Interviewer: What surface of the target does the binder cover?

Designer: A largely nonpolar helical face near the N-terminus, with neighbouring strand and loop residues, on UDP-4-amino-4,6-dideoxy-N-acetyl-beta-L-altrosamine N-acetyltransferase from Helicobacter. Every structure and outcome here is predicted, and none is measured.

Interviewer: The target sequence is MIEFKNFVDLNAVERVLVFAWRNHLHIAPLMKTQTIPLKEHLKFIESLKQDKSKRYFLVIDGDEVLGVVCFVDIKLGISCEFGIYQNPDLRGFGAKLMEAMLQYASEVLKVKILHACAFNHNKKAIALYTKFGFCLTKKDTTMSYFLLEISANTCDTNCKNTESQTAIPNNSAGGGGI

The starting design, a 78-residue minibinder, is MSRKEKLFKIIDKMAEFMAKMVAEKDVEEFKEKHKEKIEENVEEGKKELLKELKKYGKHLPKEFKKKAKKFIEEIEKL

In silico complex, binder last:
Amino acid sequence: MIEFKNFVDLNAVERVLVFAWRNHLHIAPLMKTQTIPLKEHLKFIESLKQDKSKRYFLVIDGDEVLGVVCFVDIKLGISCEFGIYQNPDLRGFGAKLMEAMLQYASEVLKVKILHACAFNHNKKAIALYTKFGFCLTKKDTTMSYFLLEISANTCDTNCKNTESQTAIPNNSAGGGGI
Amino acid sequence: MSRKEKLFKIIDKMAEFMAKMVAEKDVEEFKEKHKEKIEENVEEGKKELLKELKKYGKHLPKEFKKKAKKFIEEIEKL
């Protein structure tokens, strides 16, 4: 079972982990702000308690700690931007993180439009976005910008427990991050 | 020194290490939680501390992971 643990509710050990990951050799270069000092990271976490436009999650599947999923610029029922980074000790879980992200975006946030961006050199994110139906909307010298329109829920009647099937997430380094 | 007292000392060492990575209030919360659990039941508190450290410690960067393994070894002897 996939669990989303909000950054504001993490315990001390989990907070050590997400800070260490944020500045990890393989994750930090994919972030717009690159590495950050502890003081800035703590300020950011505190700000999440009051900022309804952002949600950041540690993603856990049973005993596996998969990575981070985040949403920024949240307009409930309308749109948001997302970001994902995988646990650097794992490989091959990016698609699973994207699927979990899309399920949350469609079922909980109920957004119709998902935005993403990736550095132009992040070929993996760009390829995976394109494979799952994200359309390139803008490209400048540094970044590529993508959009996915999420279909209506698959519930055709008064279904009470129908899973969302509107979107398939992709591996991405998008995000206005921490 | 009793098992409880030895476990408390290990928790204090872990807290010093964690203080480099998280807010002071989170460090104090960690210390309070685990010392309280050990005070209530030494064996159950030890098991909970080990479980948490094993679940997350293996995913830390190299030098922190090495430290976590050392803490696990010390706790397991008690």

That is our first template, the design each variant is compared with. Take binder glutamate 52 to arginine. Is binding increased, decreased or unchanged?

Designer: Decreased, in the prediction. Glu52, in the binder's third helix, hydrogen-bonds to target Asn11 and rests against Val13. The arginine variant has no reliable docking position, so its contacts are unknown. A longer, positive side chain may suit that spot poorly.

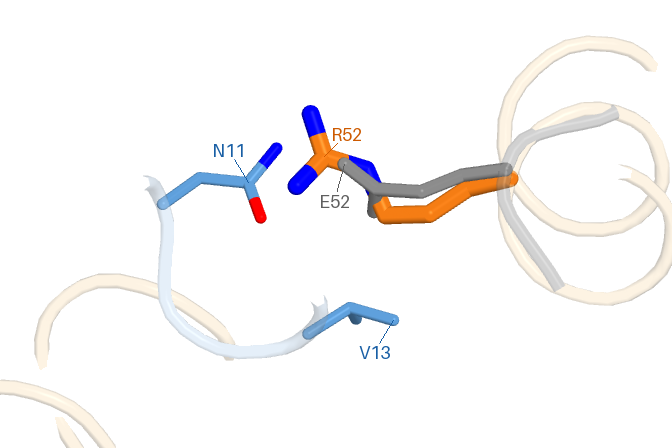
Glutamate 52 to arginine, overlaid on the template's pose, with the old side chain gray, the new one orange, and target Asn11 and Val13 blue. In every panel, a dashed line is a polar contact in that particular model; only those that persist from model to model count as bonds in the text.

Interviewer: True or false: glutamate 52 to lysine would favor binding.

Designer: False; it is predicted to disfavor binding. Again the binder cannot be placed with confidence. Lysine is slimmer than arginine but also positive, which suggests that such a charge is unwelcome beside target Asn11 and Val13.

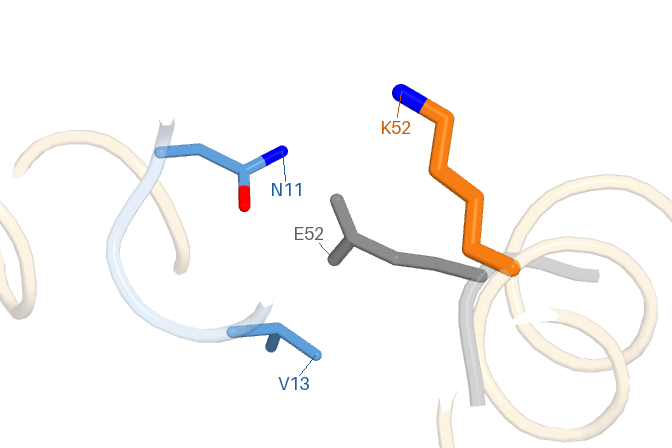
Glutamate 52 to lysine, with target Asn11 and Val13.

Interviewer: How does lysine 20 to methionine change affinity?

Designer: It probably lowers it, by the model. Lys20, in the binder's first helix, only grazes target Leu38, yet the variant has no dependable pose. So faint a contact does not explain the loss.

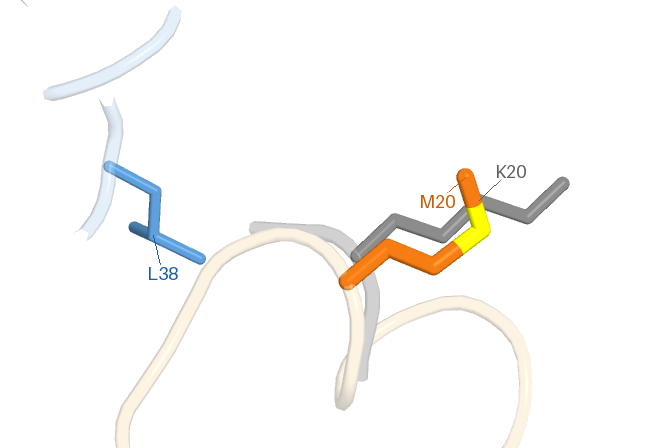
Lysine 20 to methionine, with target Leu38.

Interviewer: How would you classify valine 22 to phenylalanine together with proline 61 to tyrosine?

Designer: Predicted binding is decreased. Both are binder loop residues: Val22 lies against target Arg15 and Val16, and Pro61 against Ala20. With the two aromatic rings, the docking becomes uncertain. They may crowd the target helix, or losing proline may loosen its loop, but neither edit can be blamed alone.

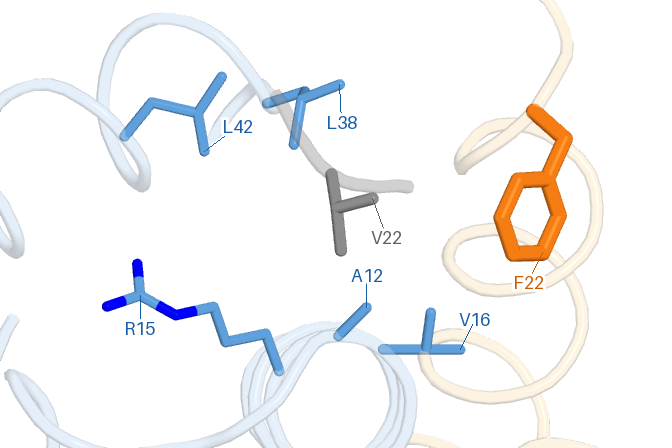
Valine 22 to phenylalanine, overlaid on the template's pose, with target Ala12, Arg15, Val16, Leu38 and Leu42.

Interviewer: Would tyrosine 56 to tryptophan favor binding?

Designer: No, it is expected to disfavor it. Tyr56, in the binder's third helix, touches target Val13, Glu14 and Val65 and hydrogen-bonds to Glu14. No trustworthy pose emerges with tryptophan, which is bulkier and lacks the hydroxyl, so it may reproduce neither the fit nor the bond.

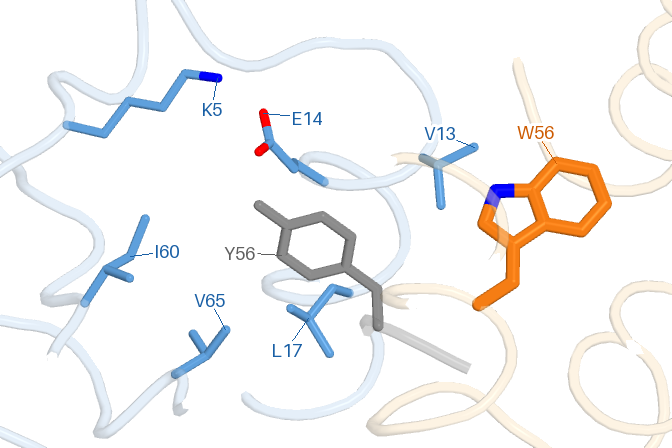
Tyrosine 56 to tryptophan, with target Lys5, Val13, Glu14, Leu17, Ile60 and Val65.

Interviewer: What does aspartate 26 to glutamate do to affinity?

Designer: It probably lowers the modelled affinity. Asp26, in the binder's second helix, forms a salt bridge with target Arg15. Glutamate keeps the charge, but the variant's placement is unreliable. I infer that reach matters, since one extra carbon can carry the carboxylate past its partner.

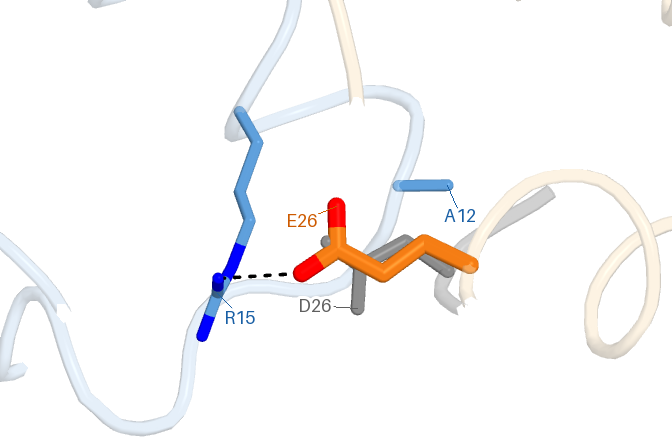
Aspartate 26 to glutamate, with target Ala12 and Arg15.

Interviewer: With methionine 21 to isoleucine, is binding increased, decreased or unchanged?

Designer: Decreased, as computed. Met21, in the binder's first helix, covers target Val16, Phe19 and Ala20. The isoleucine variant finds no convincing pose. It is still nonpolar, but shorter and branched near the backbone, so it may not span that patch.

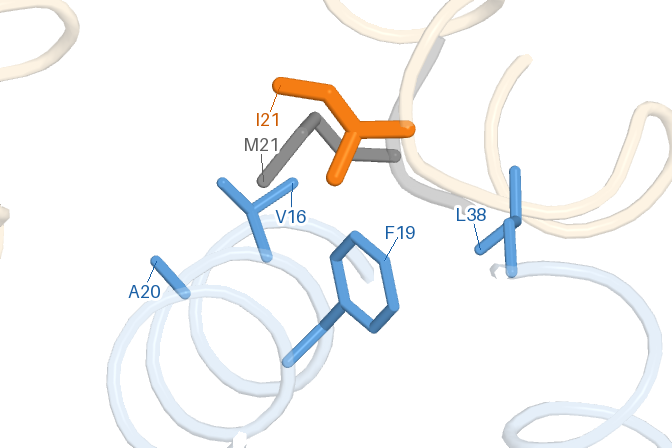
Methionine 21 to isoleucine, with target Val16, Phe19, Ala20 and Leu38.

Interviewer: True or false: methionine 21 to glutamate, with lysine 55 to glutamate, would favor binding.

Designer: False; the pair is predicted to disfavor it, and leaves the pose in doubt. Binder Met21 faces a nonpolar patch, where burying a carboxylate should be costly. Lys55, in the third helix, only brushes target Ile60, Gly62 and Val65, but acidic Asp63 and Glu64 are nearby. Either edit could be responsible.

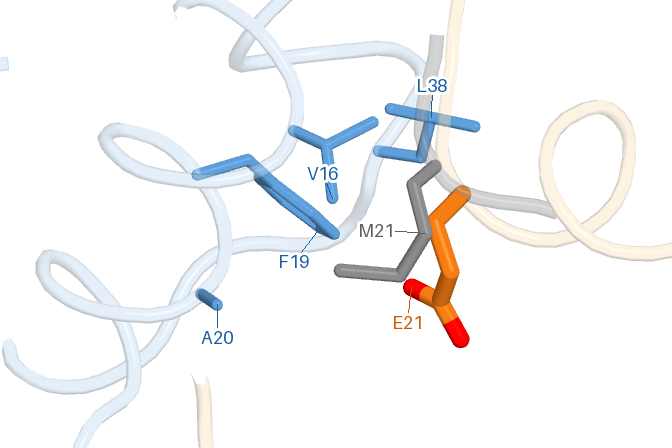
Methionine 21 to glutamate, overlaid on the template's pose, with target Val16, Phe19, Ala20 and Leu38.

Interviewer: How does glutamate 52 to leucine, with leucine 60 to methionine, change affinity?

Designer: It probably raises it, and by a large predicted margin. Leu52 gives up the hydrogen bond to target Asn11 but keeps contact with Val13. In the binder's loop, Leu60 reaches only target Leu17, whereas Met60 reaches Val13, Val16 and Leu17. Binder His59 gains a hydrogen bond to target Asp89 and loses a backbone one with Trp21, while binder Lys65 loses its salt bridge to Asp89.

Better nonpolar coverage around Val13 is a plausible reason, though the credit cannot be divided between the edits. Both go into the template.

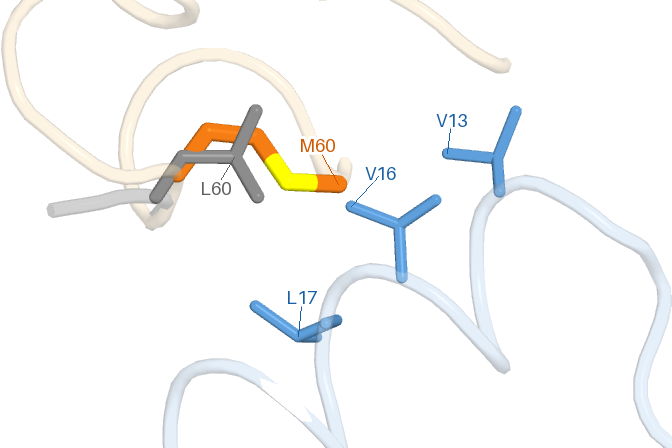
Leucine 60 to methionine, with target Val13, Val16 and Leu17.

Interviewer: Where does phenylalanine 30 to asparagine fall: increased, decreased or unchanged?

Designer: Greatly decreased, in the prediction. Phe30, in the binder's second helix, sits against target Val13. With asparagine, the complex has no credible arrangement. A small polar amide probably cannot replace the ring's cover over that valine.

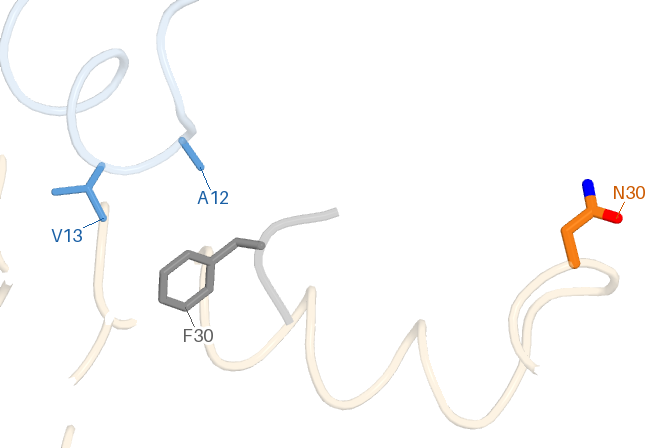
Phenylalanine 30 to asparagine, overlaid on the template's pose, with target Ala12 and Val13.

Interviewer: Is it true that alanine 23 to serine would favor binding?

Designer: True, according to the model. This binder loop position touches target Leu42 both before and after, and no new hydrogen bond to the target appears. Elsewhere, binder Lys25 is no longer close to target Lys49. Easing that repulsion may help, but the link is indirect. Ser23 joins the template.

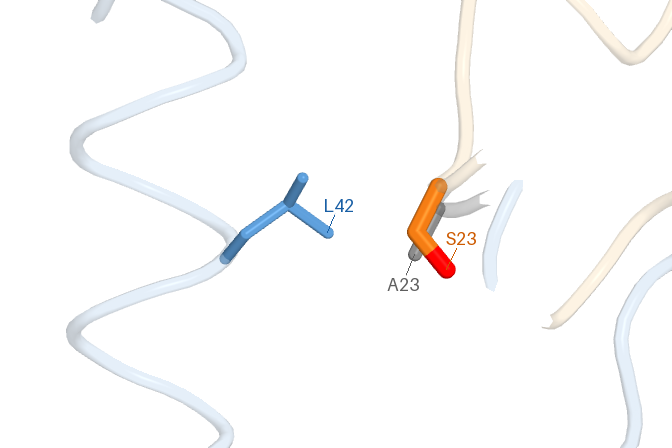
Alanine 23 to serine, with target Leu42.

Interviewer: How does lysine 55 to phenylalanine affect affinity?

Designer: It probably lowers it, and the predicted drop is large. In this template binder Lys55 leans on target Val65, and phenylalanine touches both Val65 and Asp63. Salt bridges also appear from binder Lys58 to target Glu64 and from binder Lys65 to target Asp89. Those gains do not explain a loss. Perhaps this acidic edge suits a flexible, positive side chain better than a ring.

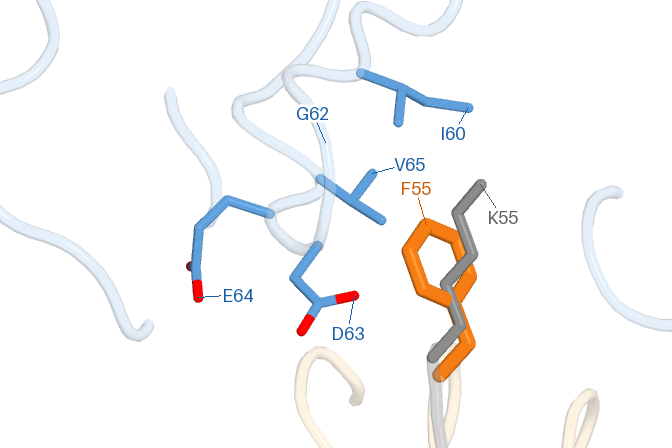
Lysine 55 to phenylalanine, with target Ile60, Gly62, Asp63, Glu64 and Val65.

Interviewer: How do you classify leucine 52 to isoleucine?

Designer: Computed binding is decreased. Binder Leu52 now only skims target Asn11 and Val13, while isoleucine makes firmer contact with Val13, so contacts alone do not account for it. Isoleucine's branching is generally less favorable in a helix, which may matter here.

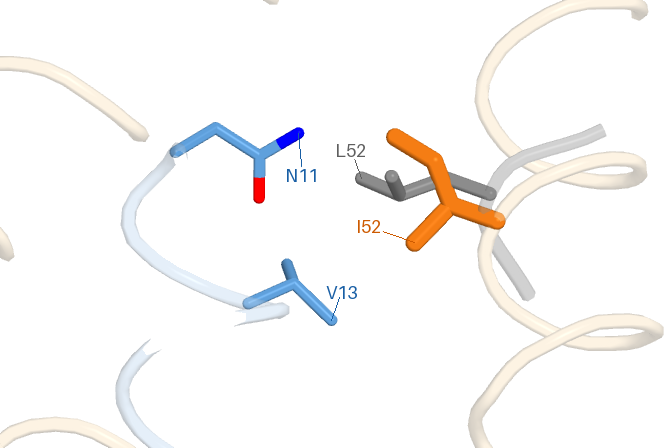
Leucine 52 to isoleucine, with target Asn11 and Val13.

Interviewer: True or false: methionine 21 to tyrosine would favor binding.

Designer: True, as predicted. Tyr21 meets the same target residues as methionine: Val16, Phe19 and Ala20. A broad ring may cover them more fully, which would also fit the poor showing of the shorter isoleucine and of the variant carrying glutamate. The template takes on Tyr21.

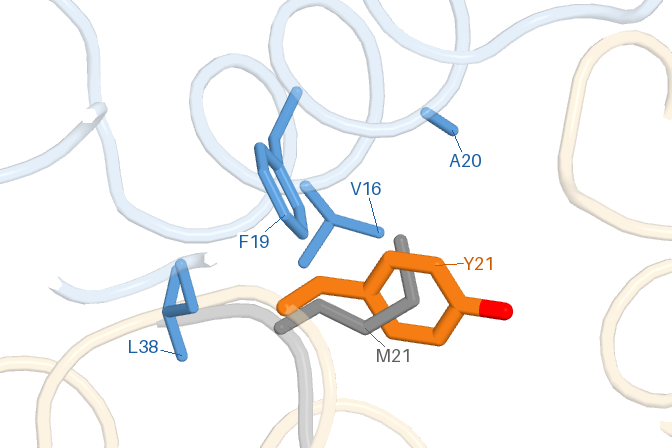
Methionine 21 to tyrosine, with target Val16, Phe19, Ala20 and Leu38.

Interviewer: With Tyr21 in place, how does lysine 55 to phenylalanine change affinity?

Designer: It probably lowers the predicted affinity again, though less sharply. Binder Lys55 contacts target Ile60 and Val65, and the ring trades Ile60 for Asp63. Target Asp89 gains a salt bridge with binder Lys65 but loses its hydrogen bond with His59. As before, a ring in place of a positive charge seems ill suited beside Asp63.

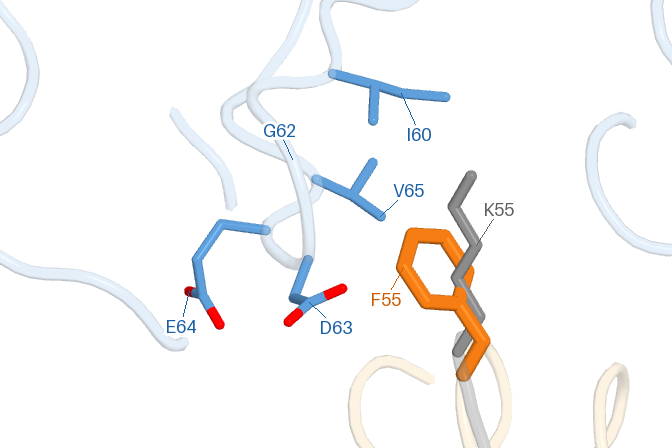
Lysine 55 to phenylalanine in the Tyr21 template, with target Ile60, Gly62, Asp63, Glu64 and Val65.

Interviewer: Which design comes out best overall?

Designer: The one carrying Tyr21, Ser23, Leu52 and Met60. It is predicted to bind far better than the start, with a confidently modelled interface.

Its sequence is MSRKEKLFKIIDKMAEFMAKYVSEKDVEEFKEKHKEKIEENVEEGKKELLKLLKKYGKHMPKEFKKKAKKFIEEIEKL

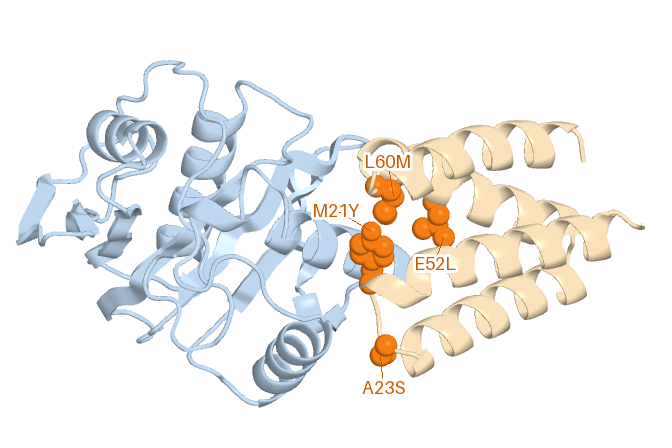
The whole final complex, with the target pale blue, the binder pale orange, and side chains that differ from the start as orange spheres.

Interviewer: What does this target want from a binder?

Designer: The predictions favor nonpolar cover along the target helix from Ala12 to Ala20. Binder Met18, Phe30, Tyr56 and Met60 surround target Val13, Tyr21 lays a ring over Val16, Phe19 and Ala20, and Val22 and Pro61 add compact contacts. Leucine at 52 with methionine at 60 is favored as a pair, as is a small serine at 23 beside target Leu42.

Around that core, the favored design keeps specific polar partners: binder Asp26 for target Arg15, Tyr56 for Glu14, and His59 for Asn87 and Asp89. It also retains lysine at 20 and 55.

The predictions argue against positive charge or isoleucine at 52, isoleucine at 21, asparagine at 30, a longer acid at 26, tryptophan at 56, phenylalanine at 55, and rings at 22 and 61 together. Even conservative swaps can lower predicted binding here, and added contacts do not by themselves make a better design.